# Mutating a minibinder against a helix-turn-helix regulator

The binder covers a mostly helical surface on a helix-turn-helix transcriptional regulator from Pseudomonadota. This surface combines a hydrophobic patch near the N-terminus with a stretch of charged and polar side chains.

Target sequence: MKLSKALKAFAERAKESDTYWVERAKLDFAQGLEEQRIRAGMTYAAIAEKLGTSAAYISKVFRGDANLTIESMVKLARSTDSKVSIQIVNEKFDAQRWANTISAQAKSVPVQAIRTPTVVRIDKYRQNDDAPRAA

Starting binder, 88 residues in three helices: DEDEMAELMEELIEFLQQVLEAYEEAMEEGEEDREEELVEYAYQIREIQAMMMALVRQTKDPKERKKMRRRLNKLMKKEREIEERARR

All structures are computed, and each mutation's effect is inferred from a prediction of the interface, not measured. Every design is made from and compared with the template, the best binder so far. Mutated positions always belong to the binder.

## Design 1: Q to I at position 18, E to I at position 35

Q18, in helix 1, rests against target M1. E35, in helix 2, has no lasting contact. Is this pair affinity-enhancing, affinity-reducing or affinity-neutral?

Prediction: affinity-reducing, so the template stays. I18 keeps the M1 contact and I35 reaches target S103, but the binder moves and loses contacts with target R24, R37 and R63. Those losses may outweigh the gain.

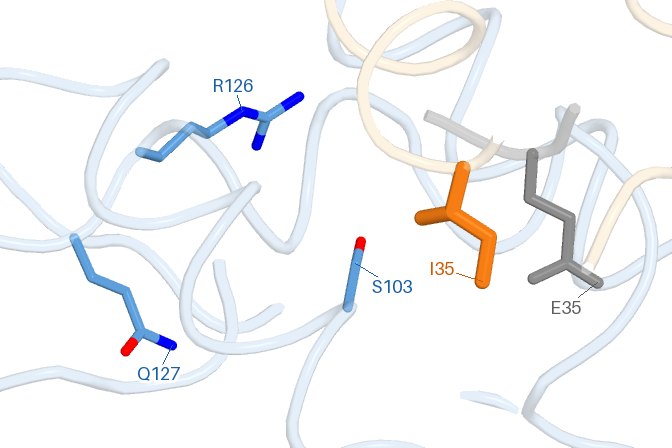
E to I at position 35 with target S103, R126 and Q127; close-ups show old side chains gray, new ones orange and target residues blue. These views use one predicted model apiece and draw its polar contacts as dashes; the text follows the consensus of the predictions, so the two can differ.

## Design 2: V to P at position 39, M to L at position 51

Both sit in helix 2. V39 has no regular partner, while M51 nestles against target F10, A11 and Y20. Do these mutations strengthen or weaken binding?

Prediction: they strengthen it, and this becomes the template. L51 keeps the same partners, P39 has none, and the binder resettles. Less flexible leucine may suit the hydrophobic patch, or proline may reshape the helix; the contacts do not say which.

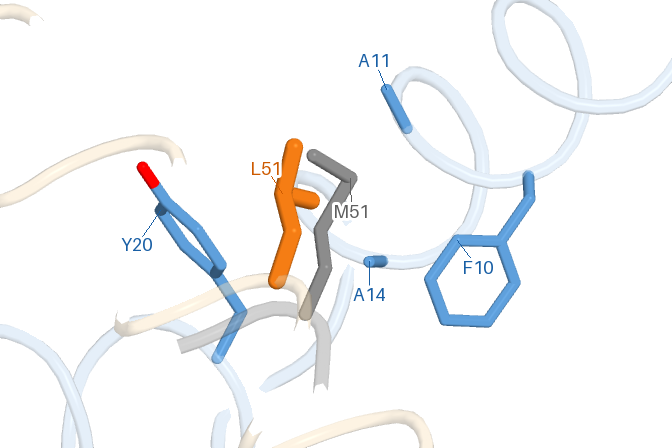
M to L at position 51 with target F10, A11, A14 and Y20.

## Design 3: E to P at position 11, E to Q at position 14

In helix 1, E11 hydrogen-bonds to target S4, including its backbone, and lies against L7. E14 touches target M1. What is the impact on binding strength?

Prediction: it falls sharply. P11 only grazes L7, Q14 leaves M1, and new polar contacts elsewhere do not compensate. Proline cannot replace the S4 bonds and may distort the helix, though Q14 could share the blame.

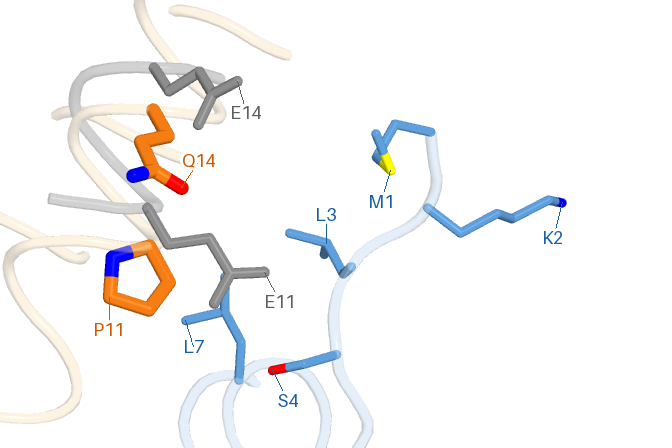
E to P at position 11 and E to Q at position 14 with target M1, S4 and L7.

## Design 4: R to Q at position 80, R to H at position 87

In helix 3, R80 hydrogen-bonds to target Q31 and touches E34, while R87 leans on target I38. What is the consequence for binding?

Prediction: none, and the template stays. Q80 still touches E34 and now hydrogen-bonds to target Y44, while H87 keeps I38. One polar contact seems to substitute for another.

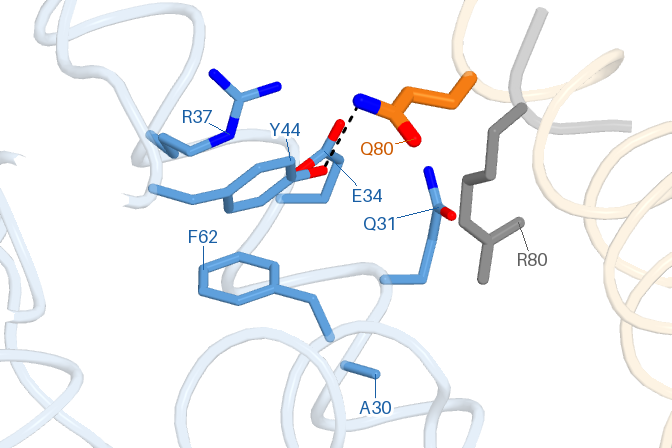
R to Q at position 80 with target Q31, E34 and Y44.

## Design 5: E to D at position 83, E to Y at position 84

E83 hydrogen-bonds to target Q31, and its helix 3 neighbour E84 brushes target R37 and I38. Does this pair enhance affinity, reduce it or leave it alone?

Prediction: roughly affinity-neutral, so neither is kept. The shorter D83 scarcely reaches Q31, and Y84 finds no stable partner. These contacts appear to contribute little.

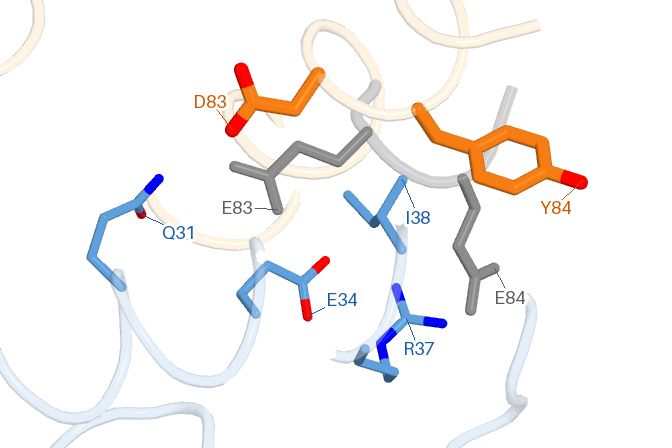
E to D at position 83 and E to Y at position 84 with target Q31, R37 and I38.

## Design 6: R to K at position 57, E to T at position 83

R57, in helix 2, touches target T19 and forms a salt bridge with E23, close to the like-charged K26. E83 bonds to target Q31. Is binding stronger or weaker?

Prediction: about the same, and the template stays. K57 preserves the positive charge and the salt bridge. T83 gives up Q31, but binder R46 gains a hydrogen bond to it, perhaps compensating.

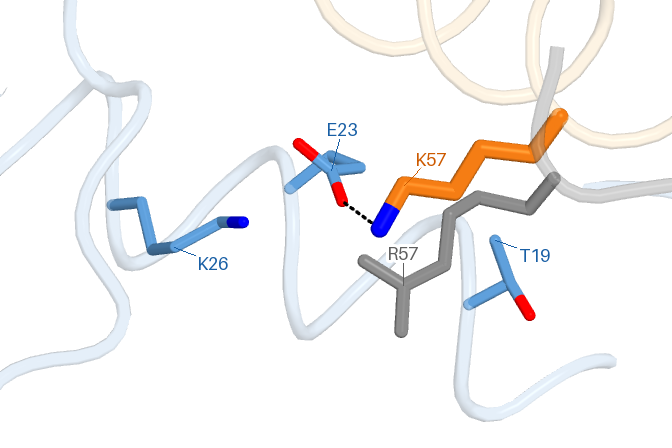
R to K at position 57 with target T19, E23 and K26.

## Design 7: Y to S at position 43, A to M at position 50

In helix 2, Y43 lies against target R24 and Q96, and A50 against target Y20 and R24. How does binding strength respond?

Prediction: it is essentially unaffected, so neither is kept. S43 has no lasting contact, while M50 adds target E23. The binder shifts, gaining contacts at target F10 and L27 but losing some at S4, K15 and Y20, apparently an even trade.

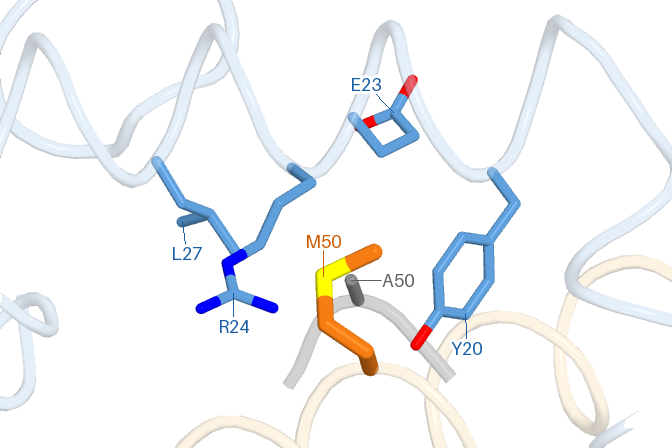
A to M at position 50 with target Y20, E23, R24 and L27.

## Design 8: Y to S at position 43, A to V at position 54

Y43 again starts against target R24 and Q96. A54, further along helix 2, only skims target F10 and E23. Which word describes the effect on binding?

Prediction: improvement, making this the template. S43 hydrogen-bonds to R24, and V54 fits against target F10, T19 and Y20. Valine plausibly fills space that alanine leaves empty. Design 7 also carries S43 without a gain, which points toward V54, although valine is never tested alone.

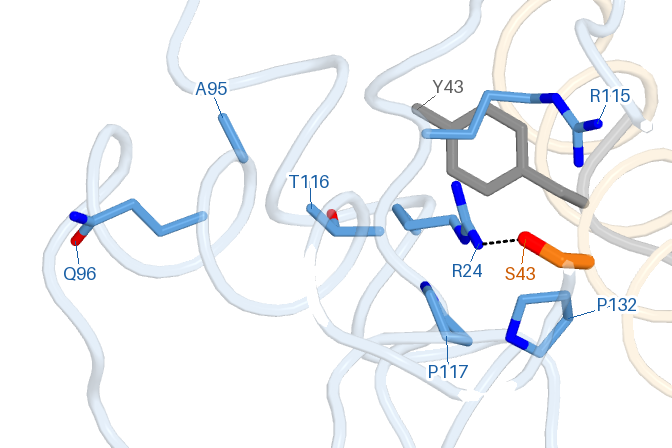
Y to S at position 43 with target R24, Q96 and R115.

## Design 9: F to Y at position 15, E to A at position 47

F15, in helix 1, contacts target M1, L3 and V111. E47, in helix 2, forms a salt bridge with target K15. How would you categorise the effect on affinity?

Prediction: about neutral, and the template stays. Y15 retains only L3, and A47 just brushes target Y20 and R24. The salt bridge is evidently dispensable in this combination, and the contacts do not explain why.

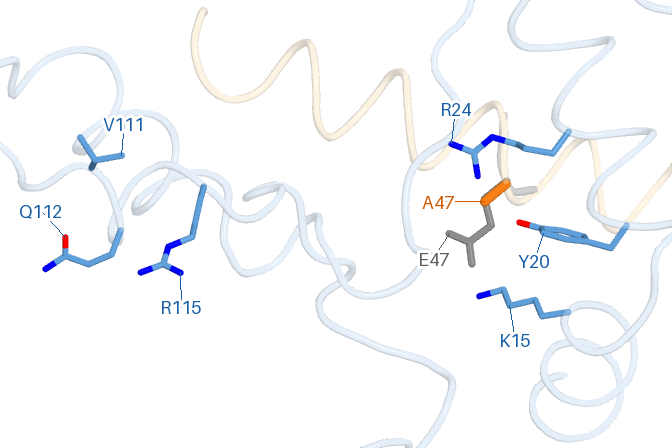
E to A at position 47 with target K15, Y20 and R24.

## Design 10: R to F at position 46, L to A at position 55

In helix 2, R46 stretches across target R24, L27 and Q31, hydrogen-bonding to Q31. L55 sits against target F10. Do these mutations strengthen or weaken binding?

Prediction: they weaken it greatly. F46 touches only Q31, with no hydrogen bond, and A55 hardly reaches F10. Binder S43 also loses its bond to R24. Two separate parts of the interface loosen, and either could account for the drop.

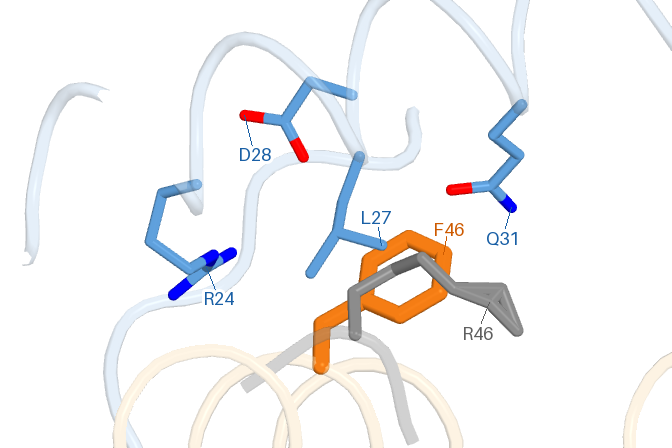
R to F at position 46 with target R24, L27, D28 and Q31.

## Design 11: E to H at position 36, Q to L at position 44

In helix 2, E36 has no consistent partner and Q44 grazes target V111. What happens to binding strength?

Prediction: it hardly changes, so neither is kept. Neither H36 nor L44 holds a contact, suggesting that both lie outside the working interface.

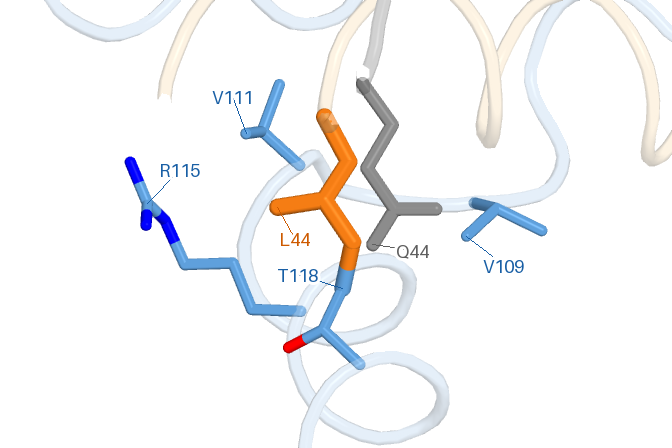
Q to L at position 44 with target V109, V111 and R115.

## Design 12: E to F at position 47, R to I at position 69

E47 forms a salt bridge with target K15, and R69, in helix 3, forms one with target D65. How does binding fare?

Prediction: decline. F47 meets target Y20 and W98, I69 has no stable contact, and binder M76 leaves target R63. Aromatic contact apparently fails to make up for losing both charge pairs.

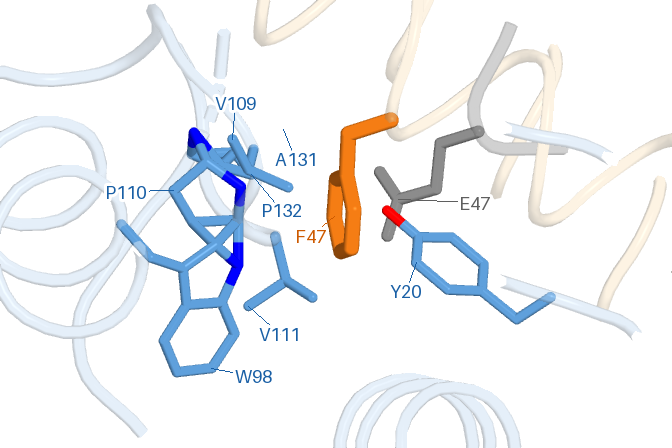
E to F at position 47 with target Y20, W98 and V111.

## Design 13: R to V at position 46, L to F at position 55

R46 spans target R24, L27 and Q31, while L55 meets target F10. Is this pair affinity-enhancing, affinity-reducing or affinity-neutral?

Prediction: strongly affinity-reducing. V46 reaches only R24, and binder Q49 loses L27. F55 still touches F10, which casts suspicion on the loss of arginine, though the larger ring may also fit poorly.

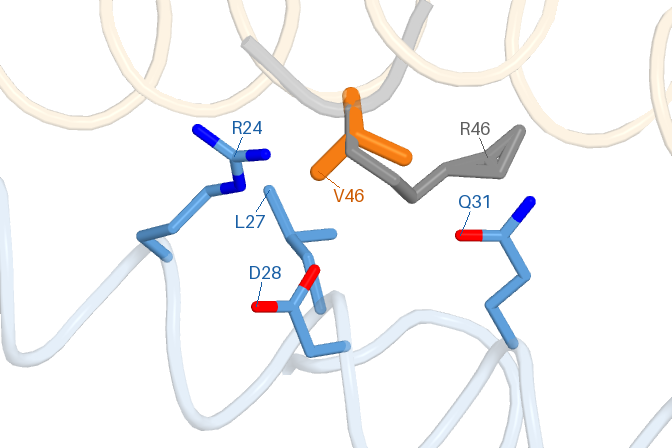
R to V at position 46 with target R24, L27, D28 and Q31.

## Design 14: E to I at position 36, N to H at position 73

E36 has no regular contact, and N73, in helix 3, lightly touches target R63. Does binding strengthen or weaken?

Prediction: neither to any clear degree, and the template stays. I36 skims target N100 and S103, while H73 settles against R63 and hydrogen-bonds to target D65. These contacts may be too peripheral to matter.

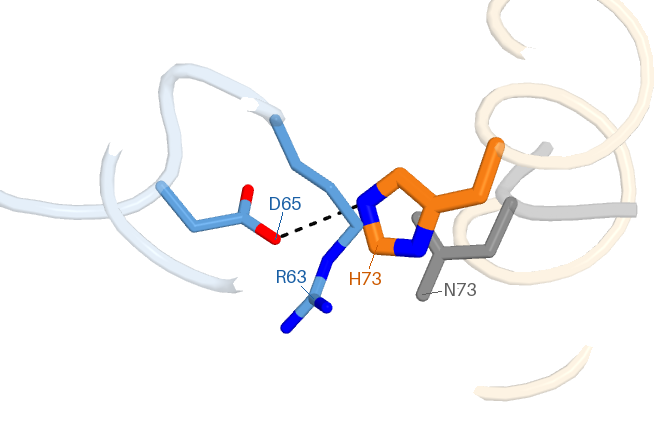
N to H at position 73 with target R63 and D65.

## Design 15: R to T at position 46, L to E at position 55

R46 covers target R24 and L27 and bonds to Q31; L55 rests on target F10. What is the impact on binding strength?

Prediction: it decreases steeply. T46 keeps R24 and L27 but misses Q31, and E55 makes only slight contact with F10. Threonine is probably too short, and a charged glutamate is a poor partner for a hydrophobic ring.

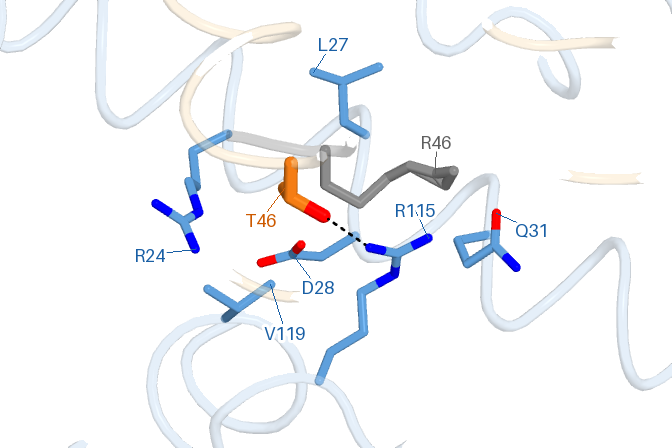
R to T at position 46 with target R24, L27, D28 and Q31.

## Design 16: E to W at position 47, M to V at position 53

E47 pairs with target K15, and M53, also in helix 2, touches target E23. What is the binding consequence?

Prediction: decline. W47 trades K15 for target Y20, while V53 keeps E23. Since alanine is tolerated at 47, the ring's bulk may matter more than the lost charge. V53 may also contribute.

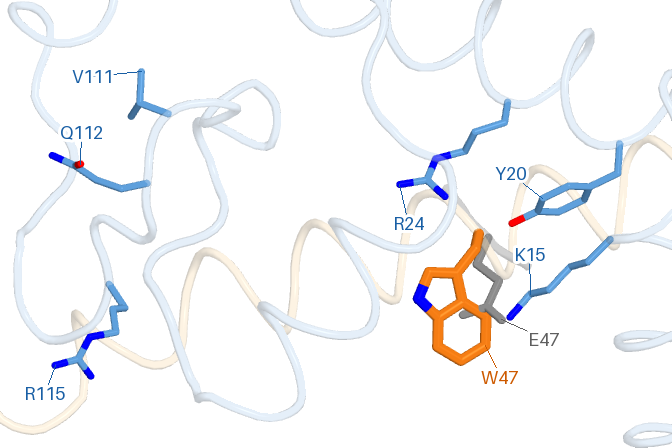
E to W at position 47 with target K15, Y20 and R24.

## Design 17: L to A at position 38, E to Q at position 47

L38, in helix 2, has no lasting target contact, while E47 makes its salt bridge to target K15. Does this pair enhance affinity, reduce it or leave it alone?

Prediction: affinity-reducing. Q47 hydrogen-bonds to K15, A38 remains out of contact, and binder S43 loses its bond to target R24. Charge loss alone is an unconvincing explanation given design 9, so removing L38 may disturb the binder's own packing.

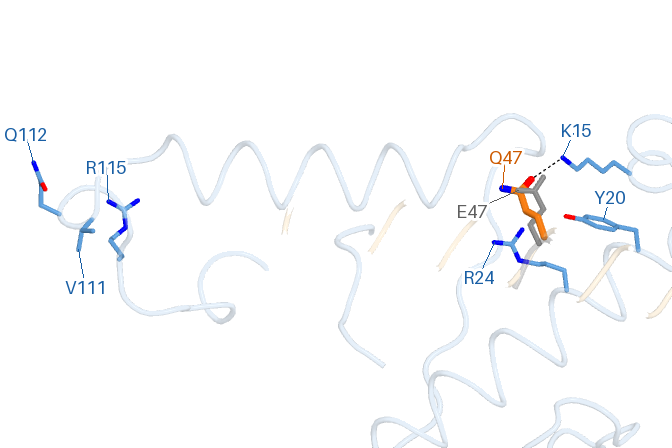
E to Q at position 47 with target K15, Y20 and R24.

## The final binder

Design 8 is the best overall. It carries V to P at position 39, Y to S at position 43, M to L at position 51 and A to V at position 54. Its predicted binding is far better than that of the starting binder, and its interface is modelled with confidence.

Final sequence: DEDEMAELMEELIEFLQQVLEAYEEAMEEGEEDREEELPEYASQIREIQALMMVLVRQTKDPKERKKMRRRLNKLMKKEREIEERARR

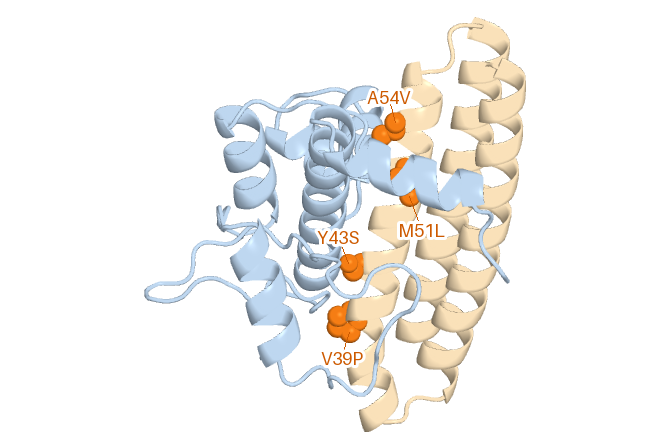
The whole final complex, with the target pale blue, the binder pale orange and side chains that differ from the start as orange spheres.

## What this target wants

The predictions favor medium-sized hydrophobic side chains around target F10 and Y20: binder L51, V54 and L55, with L8 and L12 covering target L7. The improving designs both adjust this cluster, alongside P39 or S43, so no single mutation can take the credit.

Around that core, they favor E11 bonding to target S4, a long R46 reaching across R24 and L27 to Q31, and small polar S43 beside R24. Glutamate is a safe choice at 47, though alanine is tolerated, and either arginine or lysine at 57 pairs with target E23. The changes tried at binder positions 36, 44, 73, 80, 83, 84 and 87 make little predicted difference.

The predictions argue against proline at 11, large aromatic rings at 47 and dropping both the E47 and R69 salt bridges, though each is seen only in a double mutant. Most consistently, they disfavor replacing R46 and L55 together: every such design is predicted to bind far more weakly, so both are best kept.